# Reading a minibinder interface on a YqcC-like domain

A tryptophan, the only one in the binding site, sat among phenylalanine, proline and methionine side chains on the surface of a YqcC-like domain-containing protein from Alteromonas. This protein was the target for an 85-residue helical minibinder. All structures and binding effects described here were inferred by computation, and none was observed experimentally.

Target sequence: MSAASGILPSRSIRQTLNHVMTMKLIEEFEYHLNTLETAMRQTKTWPNKSPSKAQLASTAPFAIDTLSFFEWLAYVFVPKCHYLIAMGQLPGKMAISPAAHMYAPDCPESILVQLLALDKLTERNKK

Starting binder: SPFQLLAIYLSGYQFSNFPDAEQMAAFLKQNRPVIEEVEKGLEDEEDLRRFKELKRKVKAGDEEAPEELIEVLERVVEKYERKQQ

Modelled complex:
């Protein structure tokens, strides 16, 4: 039972509003994720061949020791994001667009735009 | 800046397989210039103390230290970014 005449919504109502906001963020994130995948296919940056299990087992950030940046996007980042979305979650705060500038200096603009949009959505989800 | 580089590394870690102590020690060695510049730029005495302690524990093979180090680094980056706003 919340304060009946209070300015603030009840704890139950606040939990419902937070859930709705999270669902809207997840829907927007999924839109940009799908657009990223399309852009990667259109620019032919989606790899033709899957990395090995050993390459995917990397513990380095971005698998920088075993994968190209586009292999990492296609086989690590995108699948993990879809998994989180399916679980009703988003990644924590991201800096994937700056990583693209570091590791893929020739990254197409259509991809960079989507990575920046995805990063910004995780800033809104940050506590 | 080294803090911006650290933020990028931490973003990559959330999608990686979690490193054990040996793997984290290798990362610290491979990225020593960035790690040293971050350490030099730490203004909070407690953050500096914890950072140094956890680096030593990682190098000694303490398997709880990698996760704790990542958590400290996340807090350090958050403090830096707040100051830039």
């Amino acid at each position: 039972m919340s304060a009946a005449s209070g300015i603030l919504p009840s704890r139950s109502i606040r939990q419902t509003l937070n859930h709705v906001m999270t669902m809207k963020l997840i829907e927007e994130f999924e839109y940009h994720l799908n657009t990223l995948e399309t852009a990667m296919r259109q620019t032919k940056t989606w790899p033709n061949k899957s990395p090995s299990k050993a390459q995917l087992a990397s513990t380095a950030p971005f698998a920088i020791d075993t994968l190209s940046f586009f292999e990492w996007l296609a086989y690590v980042f995108v699948p993990k994001c879809h998994y989180l979305i399916a679980m009703g979650q988003l990644p924590g705060k991201m800096a994937i667009s700056p990583a693209a500038h570091m590791y893929a200096p020739d990254c197409p603009e259509s991809i960079l735009v989507q990575l920046l949009a995805l990063d910004k959505l995780t800033e809104r989800n940050k506590k | 800046s080294p803090f911006q580089l650290l933020a990028i590394y931490l973003s990559g870690y959330q999608f990686s397989n979690f490193p054990d102590a040996e793997q984290m020690a290798a990362f610290l060695k491979q990225n020593r210039p960035v790690i040293e510049e971050v350490e030099k730029g730490l203004e909070d005495e407690e953050d500096l103390r914890r950072f140094k302690e956890l680096k030593r524990k990682v190098k000694a093979g303490d398997e709880e230290a990698p996760e704790e180090l990542i958590e400290v680094l996340e807090r350090v980056v958050e403090k830096y970014e707040r100051k830039q706003q």

Binder helix 1 lay against target P61 and F62, the hydrophobic pocket around W72 and F77, and the stretch from P91 to M102. The following binder loop and helix 2 met target residues L56 to P61, while helix 4 reached target K93. Each variant was made from the best design so far and compared with it.

## Helix 1 beside target P61 and A95

Y9F was predicted to be tolerated, with no clear gain, and was not kept. In helix 1, binder Y9 had rested against target P61, whereas F9 only grazed P61 and Y103. Phenylalanine is tyrosine without its hydroxyl, so that group appeared to contribute little.

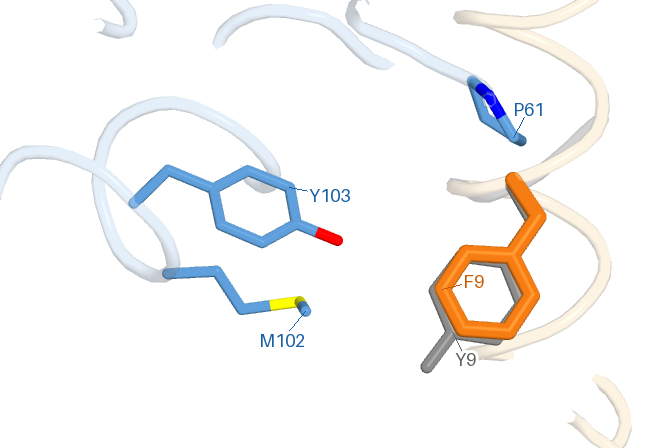
Y9F is shown with the old side chain in gray, the new one in orange, and target P61, M102 and Y103 in blue. These views use one predicted model apiece and draw its polar contacts as dashes; the description keeps to bonds found in a majority of the models.

With S11V, the modelled interaction got weaker, and serine stayed. Binder S11 had packed against target M94 and A95 and formed a hydrogen bond to the A95 backbone. Valine kept that packing and also reached target F62, but had no hydroxyl for the bond. The extra nonpolar contact apparently could not repay the loss.

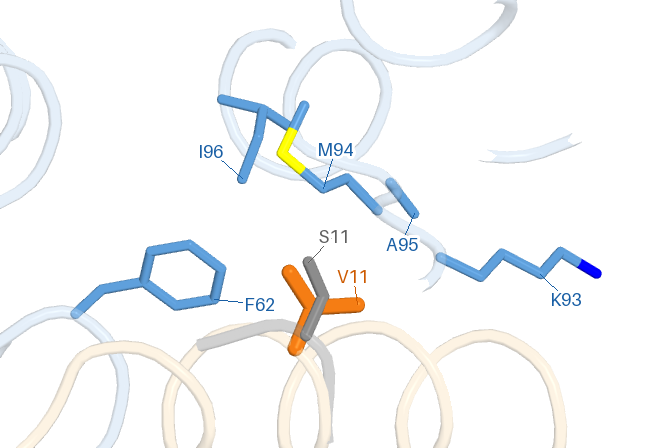
S11V is shown with target F62, K93, M94, A95 and I96.

## The binder's periphery and the loop after helix 1

L42I/E67K was predicted to be advantageous and became the best design so far. Neither binder position, 42 in a loop or 67 in helix 4, made lasting contact with the target before or after. The contacts therefore did not explain the gain, and the reshaped hydrophobic side chain could not be judged apart from the charge reversal.

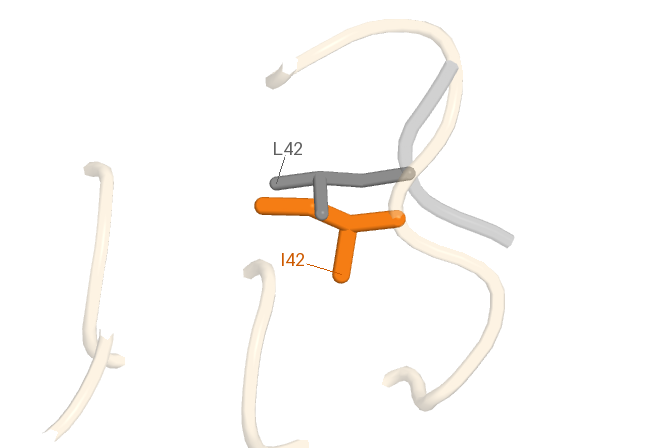
L42I is shown, with no target residue near enough to be drawn.

S16G was predicted to stabilize the complex and was carried forward. In the loop after helix 1, binder S16 had touched target T59 and hydrogen-bonded to the A60 backbone. Glycine gave up both and only brushed target V76, while binder F15 lost a contact with target C81. Since glycine can adopt backbone angles that are costly for other residues, a more relaxed loop may have outweighed these losses.

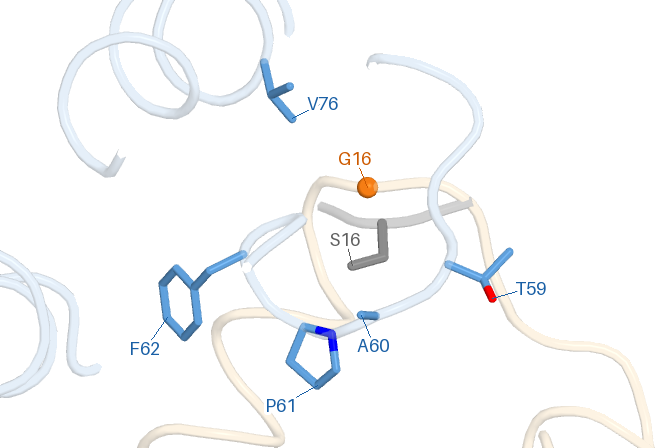
S16G is shown with target T59, A60, P61, F62 and V76.

The modelled interaction got stronger with F18M, which joined L42I, E67K and S16G in the best design so far. At this loop position, both the rigid ring and the flexible methionine only skimmed target T59, and neighbouring binder N17 stopped packing against target A57. These contacts offered no clear reason for the improvement.

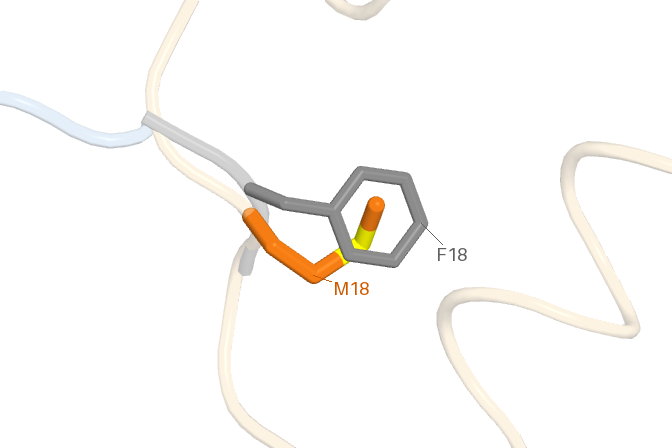
F18M is shown, with no target residue within drawing distance.

## Along the target loop at K93 to A95

E81N left the modelled interaction about as strong as before and was not adopted. From helix 4, binder E81 had formed a salt bridge with target K93, which the shorter, neutral asparagine scarcely reached. Charged pairs on a protein surface compete with water, which may be why this one seemed dispensable.

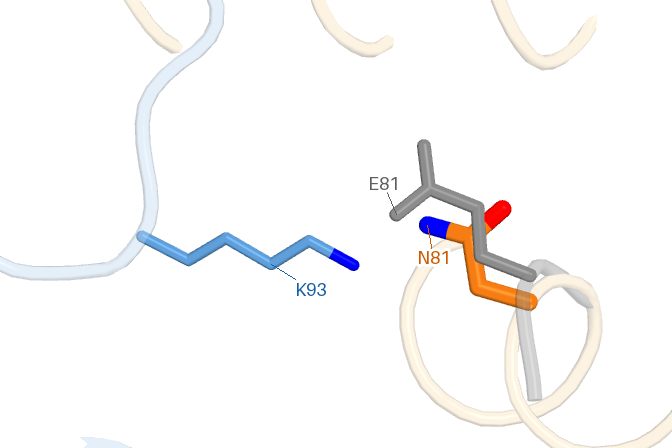
E81N is shown with target K93.

S11M was predicted to be severely damaging and was discarded. Binder S11 had touched target M94 and bonded to the A95 backbone. Methionine lost the bond while spreading across target F62, M94, A95 and I96, and binder N17 regained its packing against target A57. As with valine, added contact did not compensate, and the longer side chain may also have crowded a tight space.

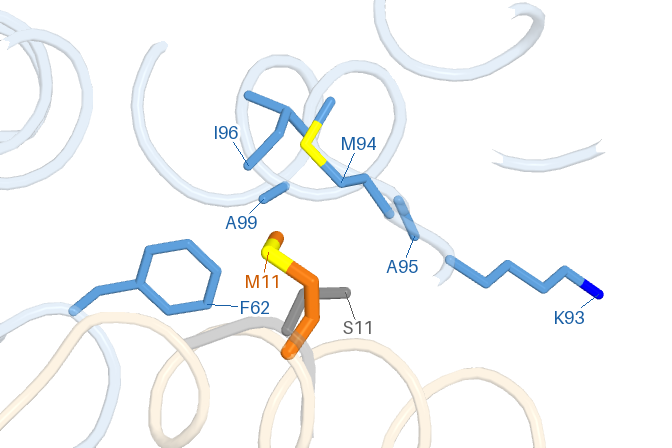
S11M is shown with target F62, K93, M94, A95, I96 and A99.

## Helices 1 and 2 across the target's loops

F27W, in helix 2, was predicted to be tolerated but brought no benefit, so phenylalanine remained. Binder F27 lay only lightly against target P61 in the best design so far, and the larger tryptophan packed against it more fully. Aromatic rings often pair well with proline, but more of this contact seemed to add little here.

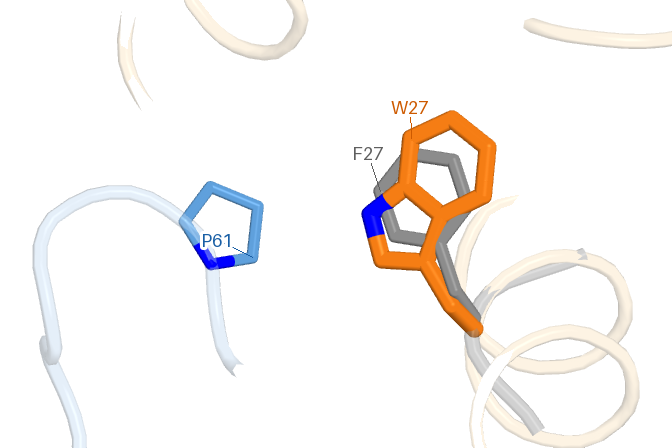
F27W is shown with target P61.

With S11T, the predicted stability of the complex hardly changed, and serine was retained. Threonine preserved the contact with target M94 and the hydrogen bond to the A95 backbone, and added packing against F62 and I96. Threonine and valine have nearly the same shape, but only threonine has a hydroxyl. Their different outcomes pointed to the hydrogen bond as the important feature of binder position 11.

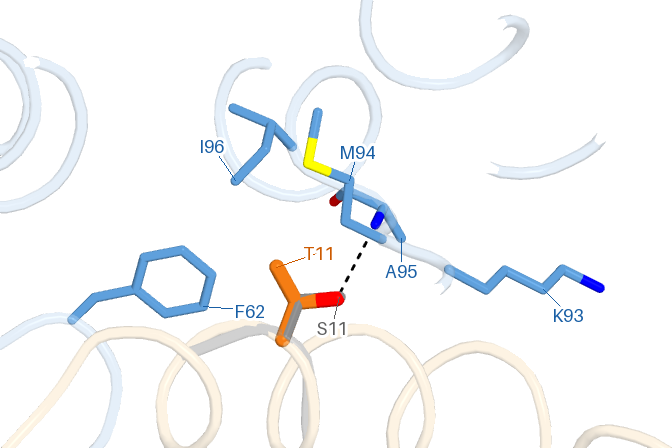
S11T is shown with target F62, K93, M94, A95 and I96.

Q23I was predicted to destabilize the complex and was dropped. From helix 2, binder Q23 had both packed against and hydrogen-bonded to target T59, whereas isoleucine made only glancing contact. A branched, wholly nonpolar side chain may have been a poor neighbour for this polar part of the target loop.

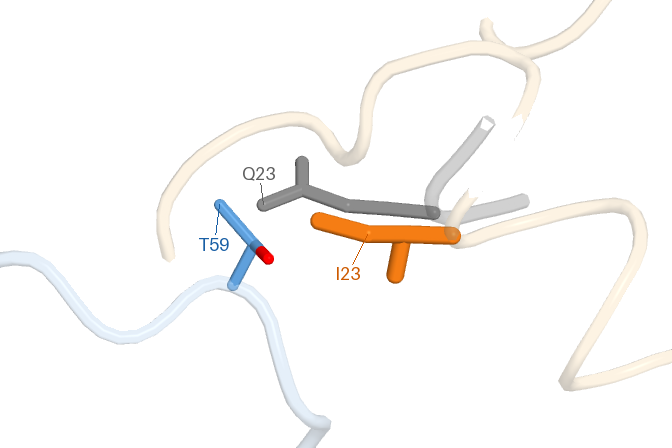
Q23I is shown with target T59.

A7V was predicted to be neutral and was not carried forward. Alanine and valine at this helix 1 position both lay just within reach of target A95. The position seemed to sit at the rim of the interface, where a little extra bulk neither filled a cavity nor caused a clash.

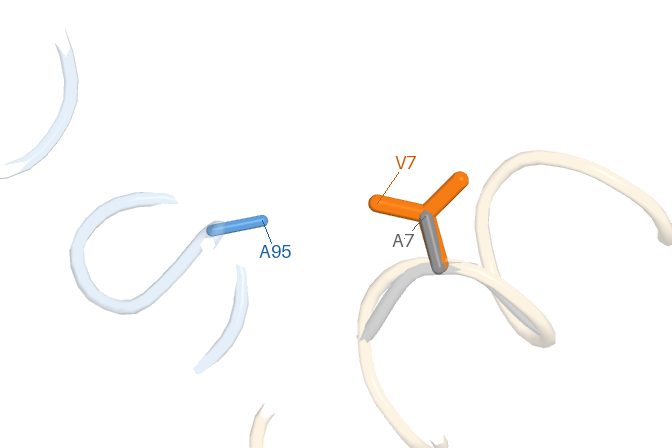
A7V is shown with target A95.

## The hydrophobic patches and their borders

F15M/Q23Y made the modelled interaction much weaker and was rejected. Binder F15, at the end of helix 1, had nestled among target W72, F77, K80, P91 and M94, and methionine kept all of these but M94. At binder position 23, tyrosine exchanged the packing and hydrogen bond with target T59 for contact with A60. Removing a flat ring from an aromatic pocket was a plausible cost, but either substitution could have contributed.

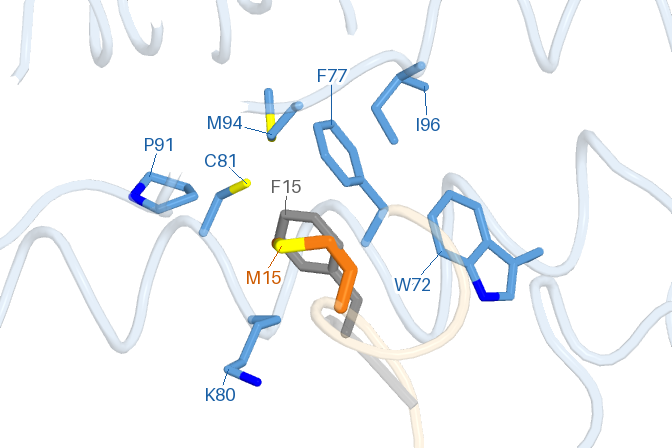
F15M is shown with target W72, F77, K80, C81, P91, M94 and I96.

I8V/F27K was predicted to be damaging, and neither substitution was kept. In helix 1, valine met the same target residues as isoleucine had, namely F62, P98, A99 and M102. In helix 2, lysine traded a faint contact with target P61 for faint ones with T59 and A60, and binder P19 came to rest against T59. Looser filling at position 8 or a charge in place of the ring at 27 could have been responsible, and this variant did not separate them.

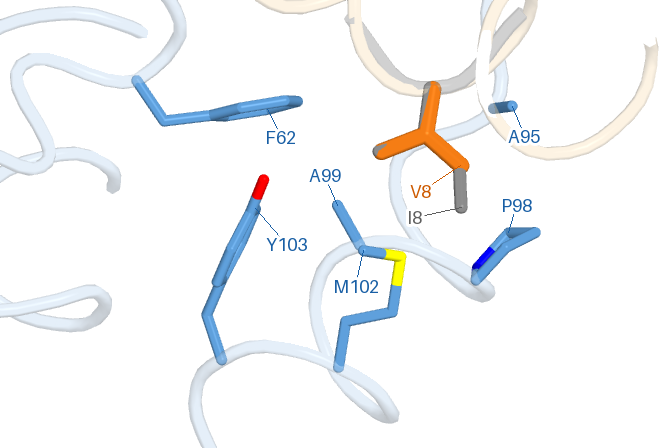
I8V is shown with target F62, A95, P98, A99, M102 and Y103.

F15H was predicted to destabilize the complex greatly, so F15 stayed. Histidine still touched target F77, P91 and M94 but left W72 and K80, instead contacting G92 and hydrogen-bonding to the G92 and K93 backbone. Its neighbours changed too. The backbones of binder Q14 and G16 gained bonds to target K80, while Q14 lost its bond and packing with target G92, and binder S11 lost contact with target M94. The new polar bonds apparently could not replace a hydrophobic ring seated in the pocket.

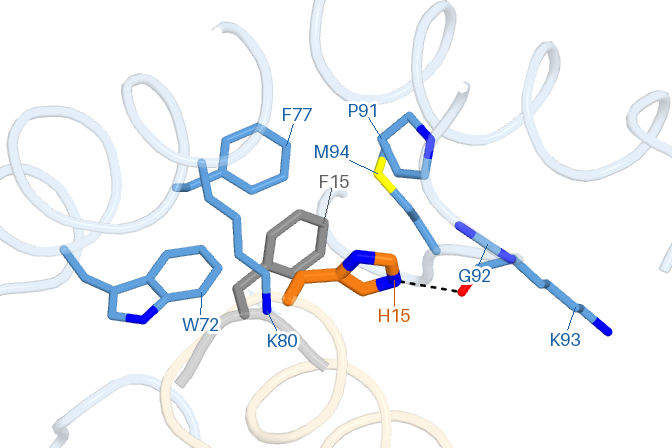
F15H is shown with target W72, F77, K80, P91, G92, K93 and M94.

The modelled interaction got weaker with Q14I, which was set aside. In helix 1, binder Q14 had lain against target G92 and hydrogen-bonded to the backbone of G92 and K93. Isoleucine merely grazed target K80 and K93, although a new backbone bond joined binder G12 to target F62. The target loop's peptide groups probably favored glutamine's long reach and polar amide.

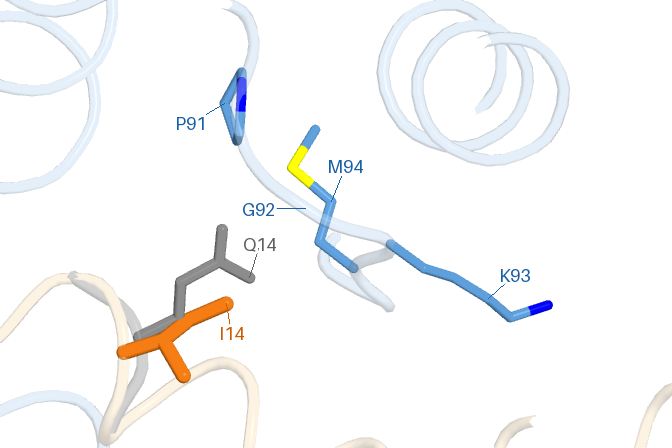
Q14I is shown with target P91, G92, K93 and M94.

## The flanks near target M102 and T59

L5I/E81D was predicted to be tolerated, without displacing the best design so far. In helix 1, isoleucine lay against target M102 as leucine had, and in helix 4, aspartate preserved the salt bridge to target K93. Each substitution conserved both chemistry and partner, consistent with the unchanged outcome.

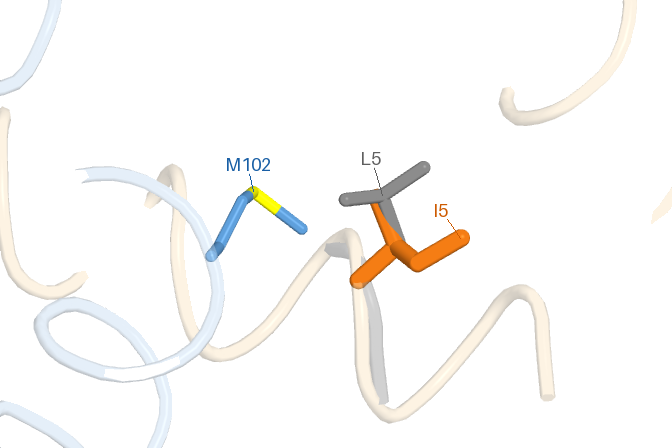
L5I is shown with target M102.

Q23H made little difference to the modelled interaction, and glutamine was kept. Histidine lost the hydrogen bond to target T59 and retained only marginal contact, much as isoleucine had. The lost bond alone therefore could not explain the cost of Q23I. Polarity or side-chain shape seemed to matter more at binder position 23.

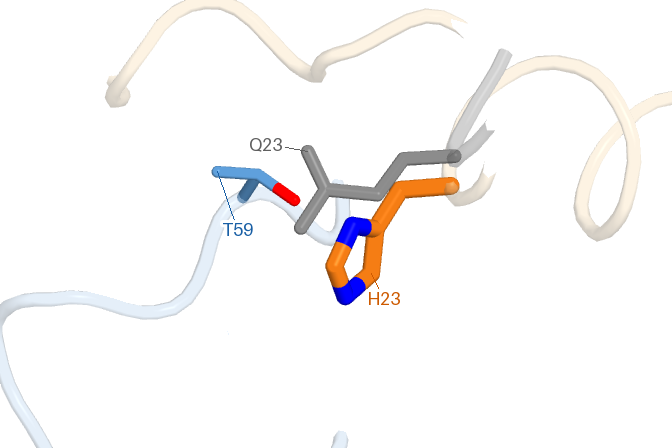
Q23H is shown with target T59.

Y9F, now made in the design carrying S16G/F18M/L42I/E67K, was again predicted to be tolerated and again not adopted. Both rings only skirted target P61, M102 and Y103. Agreement between the two backgrounds supported the inference that the hydroxyl was unnecessary.

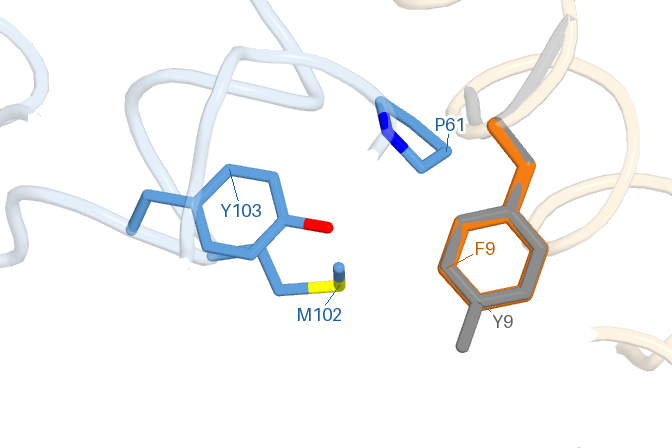
Y9F is shown with target P61, M102 and Y103.

N17D was predicted to be damaging and was not kept. From the loop after helix 1, binder N17 had hydrogen-bonded to the backbone of target L56, A57 and S58 and packed against T59. Aspartate retained only slight contact with A57 and T59. A target helix ended here, probably leaving backbone carbonyls in need of a donor. Asparagine's amide can supply one, whereas the similarly shaped but negatively charged aspartate cannot.

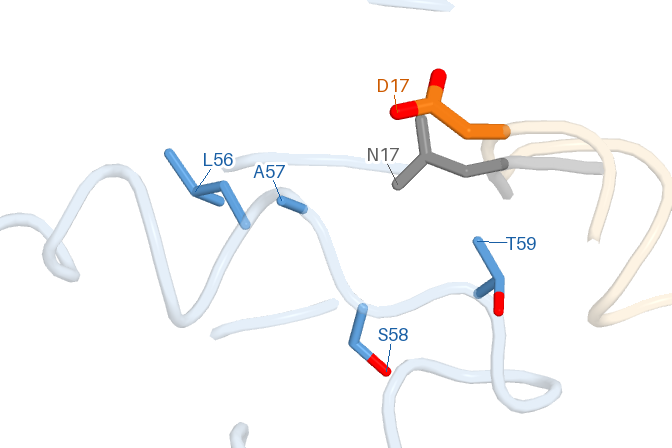
N17D is shown with target L56, A57, S58 and T59.

## The interface as a whole

The best design overall carried S16G/F18M/L42I/E67K. Its modelled interaction was much stronger than that of the starting binder, and its interface was predicted with confidence.

Final binder: SPFQLLAIYLSGYQFGNMPDAEQMAAFLKQNRPVIEEVEKGIEDEEDLRRFKELKRKVKAGDEEAPKELIEVLERVVEKYERKQQ

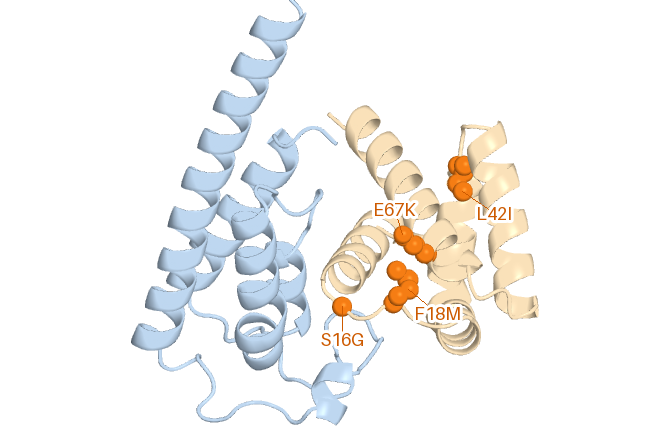
The final complex is shown with the target in pale blue, the binder in pale orange, and side chains that differ from the start as orange spheres.

The predictions favored a binder that combined hydrophobic packing with hydrogen bonds to the target's backbone. Binder position 15 was best served by phenylalanine in the pocket around target W72 and F77. Aliphatic residues at binder positions 5 and 8 covered the patch around target M102, although neither was varied alone. The preferred polar groups were a small hydroxyl side chain at 11 for target A95, glutamine at 14 for target G92 and K93, and asparagine at 17 for target L56 to S58. Glutamine or histidine suited position 23, beside target T59.

The predicted gains came from glycine at 16, methionine at 18 and the L42I/E67K pair, all with little or no direct target contact, while binder positions 7, 9 and 81 accepted modest changes and 27 accepted a larger ring. The predictions argued against nonpolar replacements at 11, 14 and 23, histidine at 15, aspartate at 17, and the pairs F15M/Q23Y and I8V/F27K.